Substitutions in a nanobody directed at an anti-sigma factor antagonist

The target was an anti-sigma factor antagonist from unclassified Spirochaetota, or possibly one domain of it: MDITISNQTDDMAIVSISGKFTIEDVHPFKDKTGPLIKDTMKTILMNLGEMEYIDSSGIGALILLTNSSKNLNIDLIIYNIQKEIMNVFKIAYLDKFFHIVPAAELKKAFPDIHL

The starting nanobody, numbered sequentially like the target, was: DVQLVESGGGLVQAGGSLRLSCAASGFPFIIHSMYWGRQAPGKGREWVSGIGSFSDDTAYASSVKGRFTISRDNAKNTLYLQMNNLKPEDTALYYCVKAKGYIGDPRDIDLDNAYWGQGTQVTVSS

The predicted pose of the binder on its target:
């Protein structure tokens, strides 16, 4: 797994994940994303377009980040999720738990942000 | 700076209709679920209806299902509630509601952890 964080503003960041998100990646993911969970953060955009695989450990890490974001009123928004992974999320009802937005609609909501 | 401004309430006879509106600002409306709540005299706040961020997922309290219709106009950042066949028990202060954070299920609103507007009074006479 490769993870990149692009701070767009004082209150918005883009997290991009590529490769496979498995148990080996949970600790690095928490270390990289943990600093984003702060009182001044409003929006975390999560680009999953290059994430090829995720297992239960990776899903658990996303759930924990989502819950931590909710506790501070941070809107964590997933976009570009691949069809196969979205189908797994739908079966598990995670499509209702995660804030998943098509990139086209996200561009309308944040027109000044390069996605 | 979430702001929710309701309008369209009034006095109406039983069996009548009203359409409520909510002008929303201070957040990216199109990607958030929206809700209607109400508070009848002497009662707590209750959930009435919810609508998903893309207008294709709606839910209603059993007491209003079939009579009330929630809708949204994302171009105008406006939430609506069409209320038909109104009954005296529908008399309440009606509120536009936005959850803090994201909620994907239009039934799953925590009324104690939400933004509420000022409300618009609906009074149904017999």

Every structure and every change in binding described here was computed, and none was confirmed by measurement.

1. Predicted binding after F54Y+Y102G deteriorated. In the starting design, the binder's F54 in CDR2 lay against target P102 and E105, and its Y102 in CDR3 against target F98 and H99. The variant could not be placed reliably on the target. Glycine removed an entire ring, a plausible cost, but the added hydroxyl at position 54 may also have contributed. The starting design remained the template.

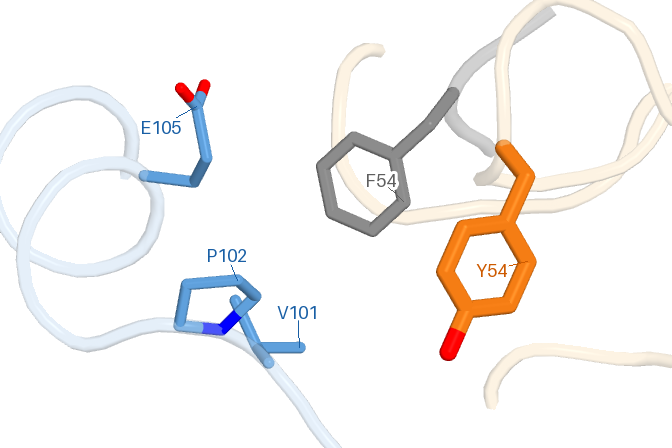
F54Y near target V101, P102 and E105, with the variant overlaid on the earlier pose, the old side chain gray, the new one orange and target residues blue. Throughout, dashed lines are the polar contacts of just the one model drawn; the discussion ignores those that don't recur across predictions.

2. Following F54D, modelled binding was enhanced. The aspartate made no lasting contact where phenylalanine had touched target P102 and E105, and the binder's I31 also lost its contact with target F110. The contacts did not explain the gain, although the ring at position 54 was evidently dispensable. This variant became the template.

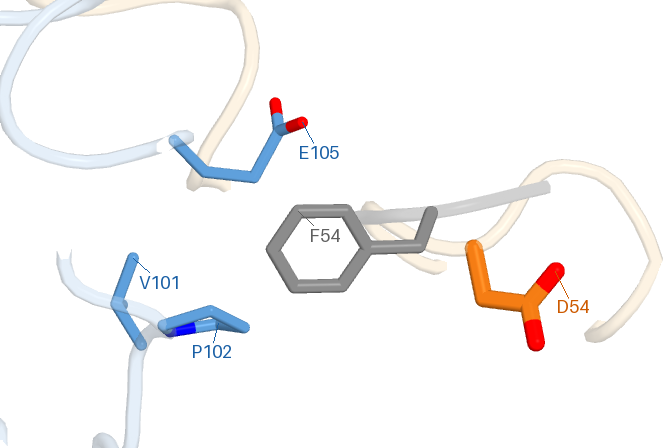
F54D with target V101, P102 and E105.

3. The H32W variant was predicted to keep about the same affinity. In CDR1, histidine had rested against target D75 and hydrogen-bonded to it, and tryptophan did both as well. Each ring carries an NH that can donate to a carboxylate, which may explain the easy exchange. The binder's P28 lost contact with target A109, and the template kept its histidine.

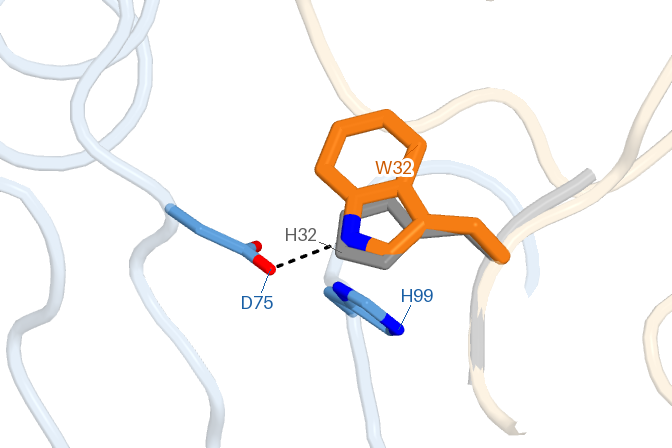
H32W with target D75 and H99.

4. Against the template, I30R was predicted to make a better binder. This CDR1 isoleucine had leaned on K108 and A109 in a target helix. Arginine preserved both contacts and added a salt bridge to E105 on the same helix. That ion pair apparently outweighed any repulsion from the nearby positive charge of K108. R30 was carried forward.

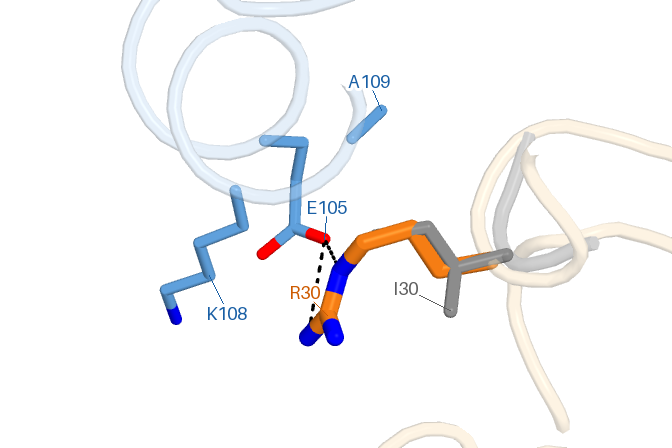
I30R with target E105, K108 and A109.

5. With Y102R, the target was expected to find the nanobody a far looser partner. The template's tyrosine lay against target H99, whereas the arginine variant had no dependable pose. Arginine is long, but it is flexible and charged, and probably could not replace a broad aromatic face against the histidine ring. The substitution was dropped.

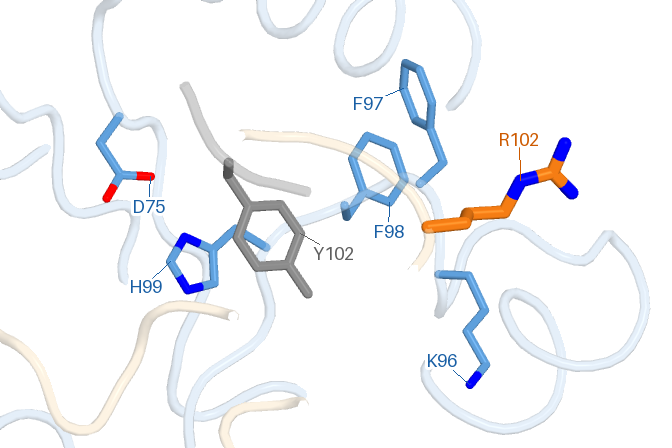
Y102R overlaid on the earlier pose, with target D75, K96, F97, F98 and H99.

6. In the computational screen, D57S was predicted to leave binding essentially unchanged. The aspartate in CDR2 had formed a salt bridge with target K96, and serine put no steady contact in its place. This bridge therefore seemed to contribute little, as often happens when water competes for both charges. The template retained D57.

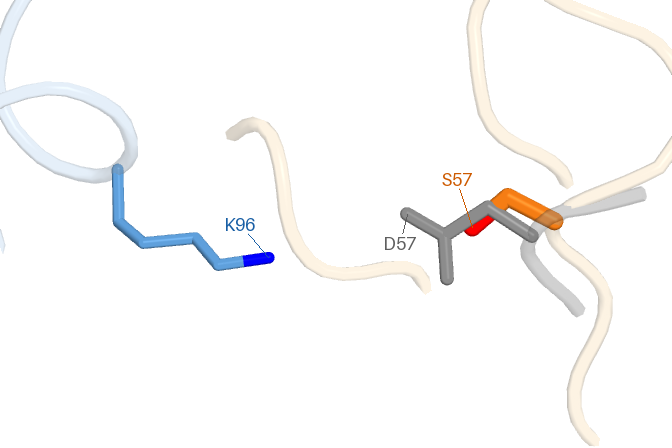
D57S with target K96.

7. Computed binding after I31H+H32L deteriorated sharply. The binder's I31 had nestled against target H99, V101 and A109, with a backbone hydrogen bond to H99, while its H32 bonded to D75 and touched H99. The variant yielded no trustworthy pose. It put a polar ring on a largely nonpolar patch and removed the donor facing D75, and either could have been responsible. Neither substitution was kept.

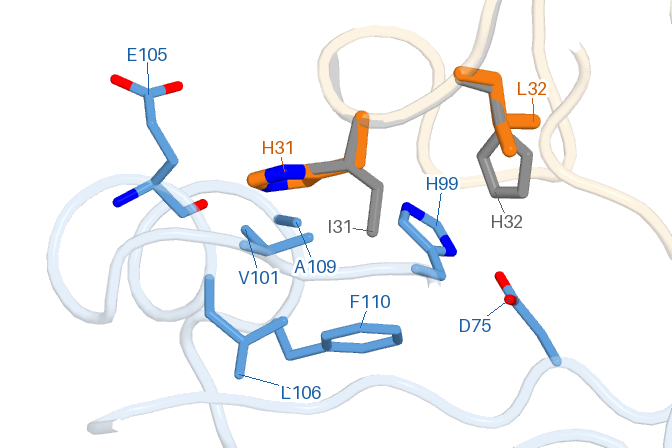
I31H+H32L overlaid on the earlier pose, with target residues including D75, H99, V101 and A109.

8. Following H32F, predicted binding was largely unaltered. Phenylalanine gave up the hydrogen bond to target D75, but sat against both D75 and H99. In this template, ring packing apparently sufficed without a donor, which suggested that the lost bond alone did not account for the preceding result. H32 stayed.

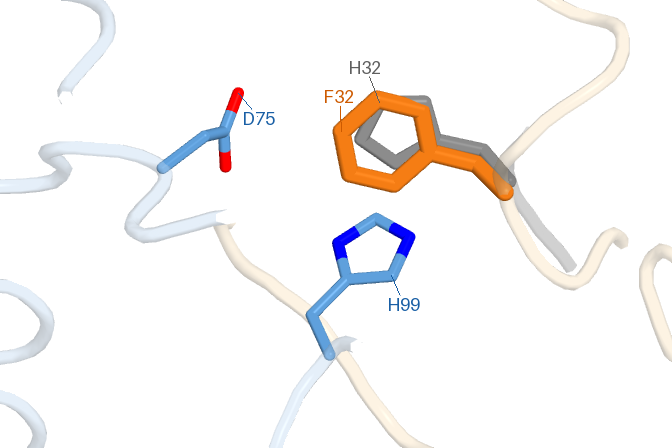
H32F with target D75 and H99.

9. The Y102W variant kept roughly the same predicted affinity. Tyrosine had touched target H99, and the larger indole covered both F98 and H99 and formed a hydrogen bond to H99. An aromatic replacement thus seemed to suit this loop, unlike arginine, although the extra contacts brought no clear gain. The template was unchanged.

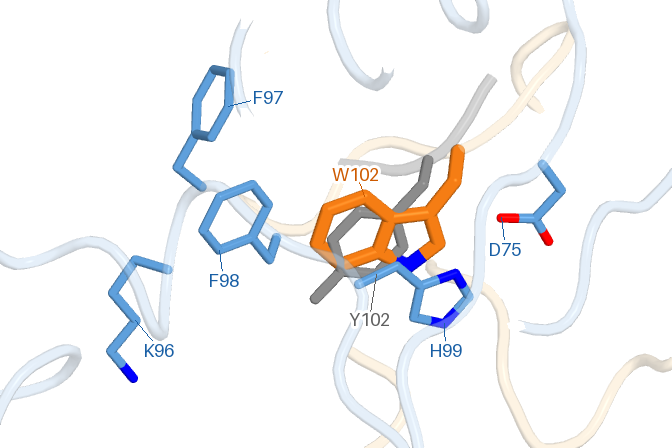
Y102W with target D75, K96, F97, F98 and H99.

10. Compared with the template, Y102W+D105T was predicted to give a better binder. Tryptophan again lay on target F98 and H99 and bonded to H99. The binder's position 105, in CDR3, had no stable contact as either aspartate or threonine, but its N113 gained a hydrogen bond to target N73. Since tryptophan alone had been neutral, D105T appeared to make the difference, at least alongside W102, perhaps by altering how the loop settled. Both substitutions entered the template.

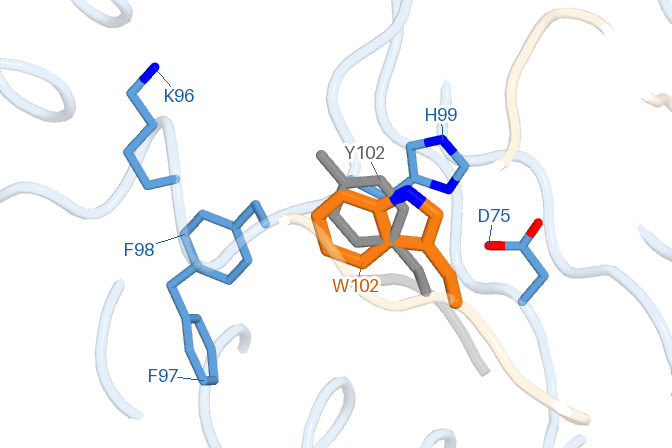
Y102W with target D75, K96, F97, F98 and H99.

11. R30D+G101R was expected to make the nanobody a much looser partner for the target. Aspartate at 30 lost the salt bridge to target E105 and the contact with A109, and only grazed K108. In CDR3, G101 had just brushed target N73, whereas R101 lay against K70, and the binder's K100 and N113 both lost hold of N73. Each new residue brought its charge near a like one on the target, a likely liability, but their effects could not be separated. Both were discarded.

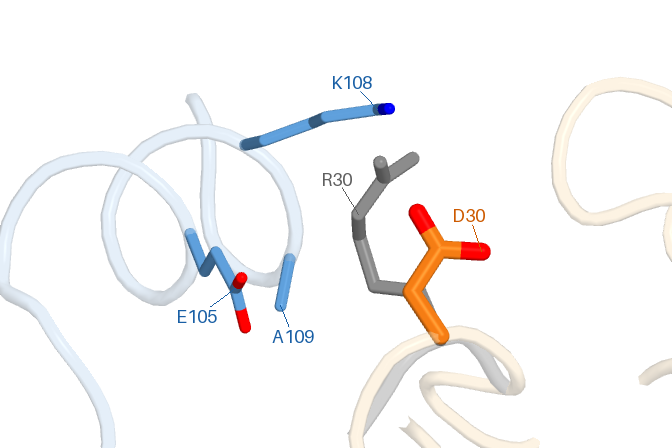
R30D with target E105, K108 and A109.

12. In the screen, I31F+N113D was predicted to weaken binding greatly. I31 had fitted against target H99, V101 and A109, and N113 had bonded to N73, but no reliable pose emerged once both were replaced. Phenylalanine may have been too bulky for the isoleucine's place, while aspartate exchanged an amide for a charge that cannot donate a hydrogen bond. The template stood.

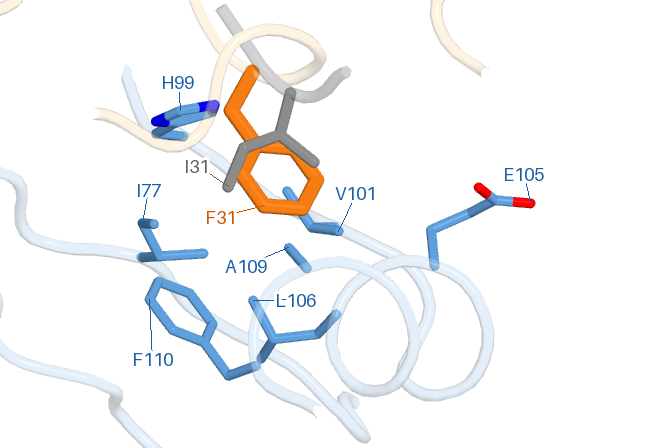
I31F with target residues including I77, H99, V101 and A109.

13. Modelled binding after I31D+K100H deteriorated steeply, and the variant had no well-defined position on the target. Aspartate would have pressed a charge against target V101 and A109, where isoleucine had offered hydrocarbon. Histidine replaced the CDR3 lysine that had rested on target N73. Polar, aromatic and acidic replacements of I31 had now all accompanied large predicted losses, though always with a second substitution. This pair was not retained.

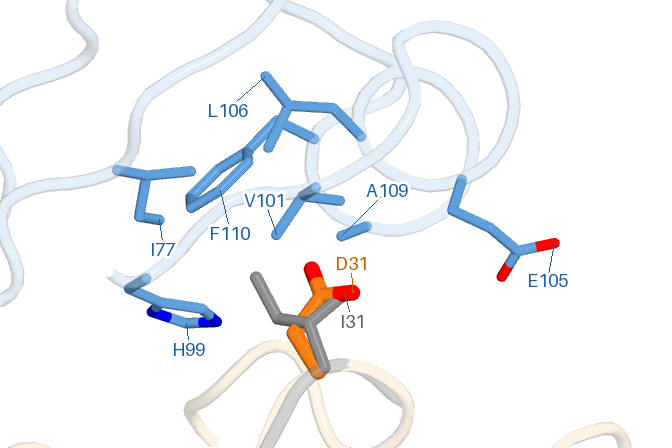
I31D overlaid on the earlier pose, with target residues including I77, H99, V101 and A109.

14. Following P28L+N113V, computed binding was greatly reduced. The CDR1 proline had sat against target A109 and F110, and N113 had supplied the hydrogen bond to N73. The variant could not be positioned with confidence. Leucine is nonpolar but lacks proline's restraint on the backbone, and valine has no polar side-chain group, so either loop might have suffered. The template kept P28 and N113.

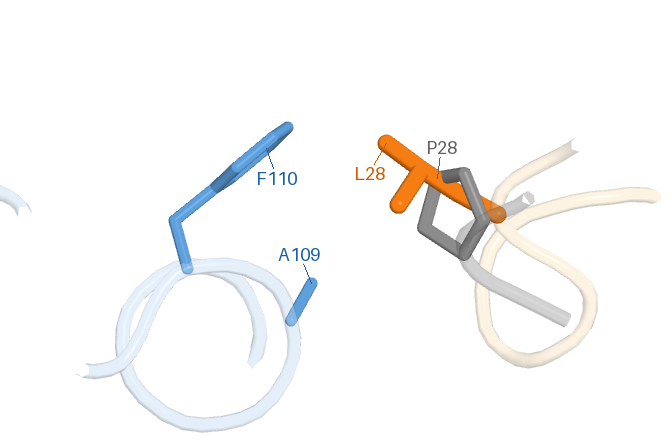
P28L with target A109 and F110.

15. The W102P variant was predicted to lose a great deal of affinity. Tryptophan's contacts with target F98 and H99 disappeared, along with its hydrogen bond, and proline touched K70 instead. Proline offers no aromatic face and may also have bent CDR3. Together with the arginine result, this single substitution pointed to a need for an aromatic ring at 102. W102 was retained.

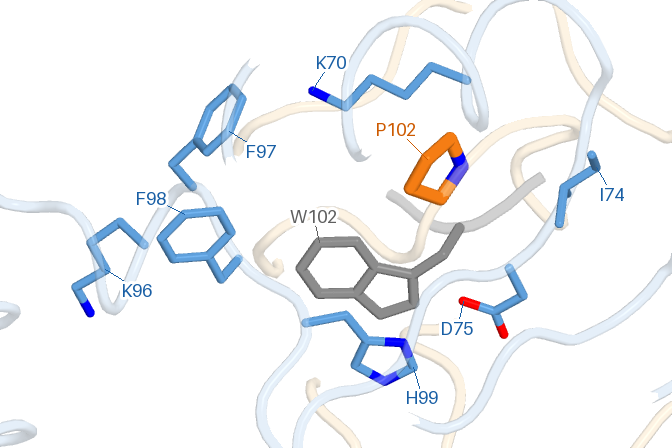
W102P with target residues including K70, F97, F98 and H99.

16. Relative to the template, G52S+I103S was predicted to yield a better binder. Neither position 52 in CDR2 nor position 103 in CDR3 touched the target consistently, before or after. The contacts therefore offered no explanation, and neither serine could be credited alone. An indirect effect on loop shape was one possibility. The pair was carried into the template.

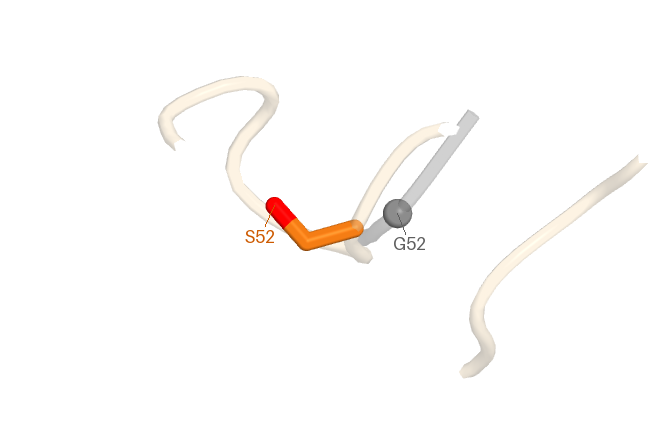
G52S, with no target residue near enough to be drawn.

17. With H32F introduced into this newer template, the target was expected to find it a looser partner. Phenylalanine again traded the hydrogen bond to target D75 for packing on D75 and H99. This time CDR3 was also affected: W102 lost its contact with target F97 and its bond to H99, and N113 lost its bond to N73. The earlier tolerance of H32F thus seemed to depend on the surrounding loops. Histidine stayed.

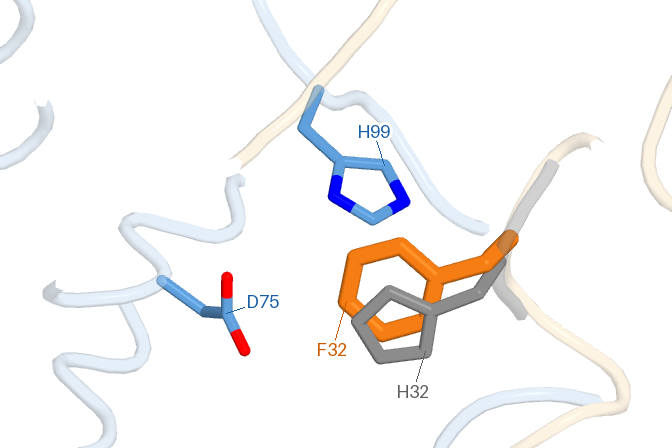
H32F with target D75 and H99.

18. In the screen, K100I+G104Y was predicted to weaken binding severely. Isoleucine still touched target N73, as lysine had, and tyrosine lay against K96, which glycine had only skimmed. Elsewhere, however, the binder's P28 came off target A109, and the bond from N113 to N73 was lost. The added bulk or the loss of a flexible glycine may have displaced the loops, though neither substitution was tested alone. Both were left out.

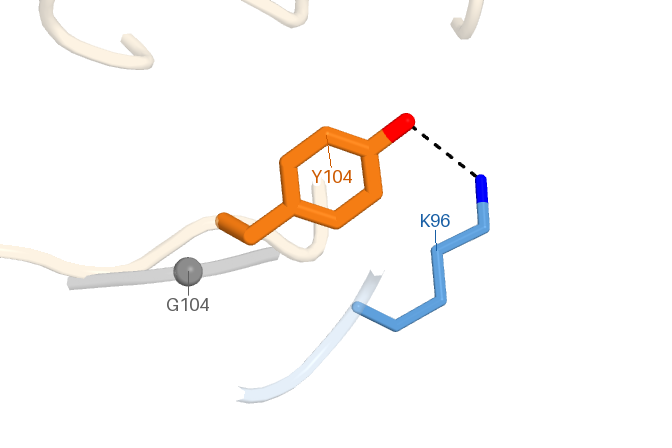
G104Y with target K96.

The best design overall was variant 16, which carried I30R+G52S+F54D+Y102W+I103S+D105T. It had a confidently modelled interface and was predicted to bind far better than the starting nanobody.

Its sequence was: DVQLVESGGGLVQAGGSLRLSCAASGFPFRIHSMYWGRQAPGKGREWVSGISSDSDDTAYASSVKGRFTISRDNAKNTLYLQMNNLKPEDTALYYCVKAKGWSGTPRDIDLDNAYWGQGTQVTVSS

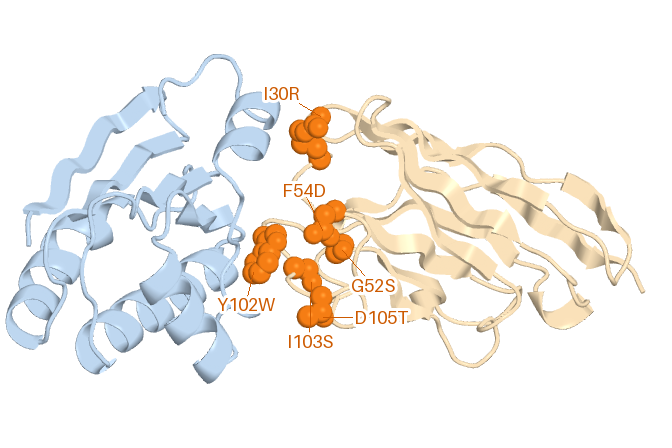
The whole final complex, with the target pale blue, the binder pale orange and side chains that differ from the start shown as orange spheres.

Taken together, the predictions favored an interface carried by CDR1 and CDR3, meeting around target H99. At binder position 102 they favored an aromatic ring, tyrosine or tryptophan, with the final tryptophan covering target F97, F98 and H99. At 30 they favored arginine, paired with target E105 and lying along K108 and A109. At 32, histidine bonded to D75 was the safest choice, since other rings were tolerated early but phenylalanine was not later.

On evidence from paired substitutions only, they also favored keeping the branched, nonpolar I31 against target H99, V101 and A109, the compact P28 against A109 and F110, and K100 and the amide of N113 at target N73. The CDR2 contacts of F54 and D57 appeared expendable, and gains came with aspartate at 54, threonine at 105 and the serine pair at 52 and 103, none of which steadily touched the target.

The predictions argued against arginine or proline at 102 and, less directly, against glycine there, polarity or extra bulk at 31, an acid at 30, and large side chains in place of the binder's G101 and G104. They gave little reason to favor a new contact that came at the expense of those already holding the two loops in place.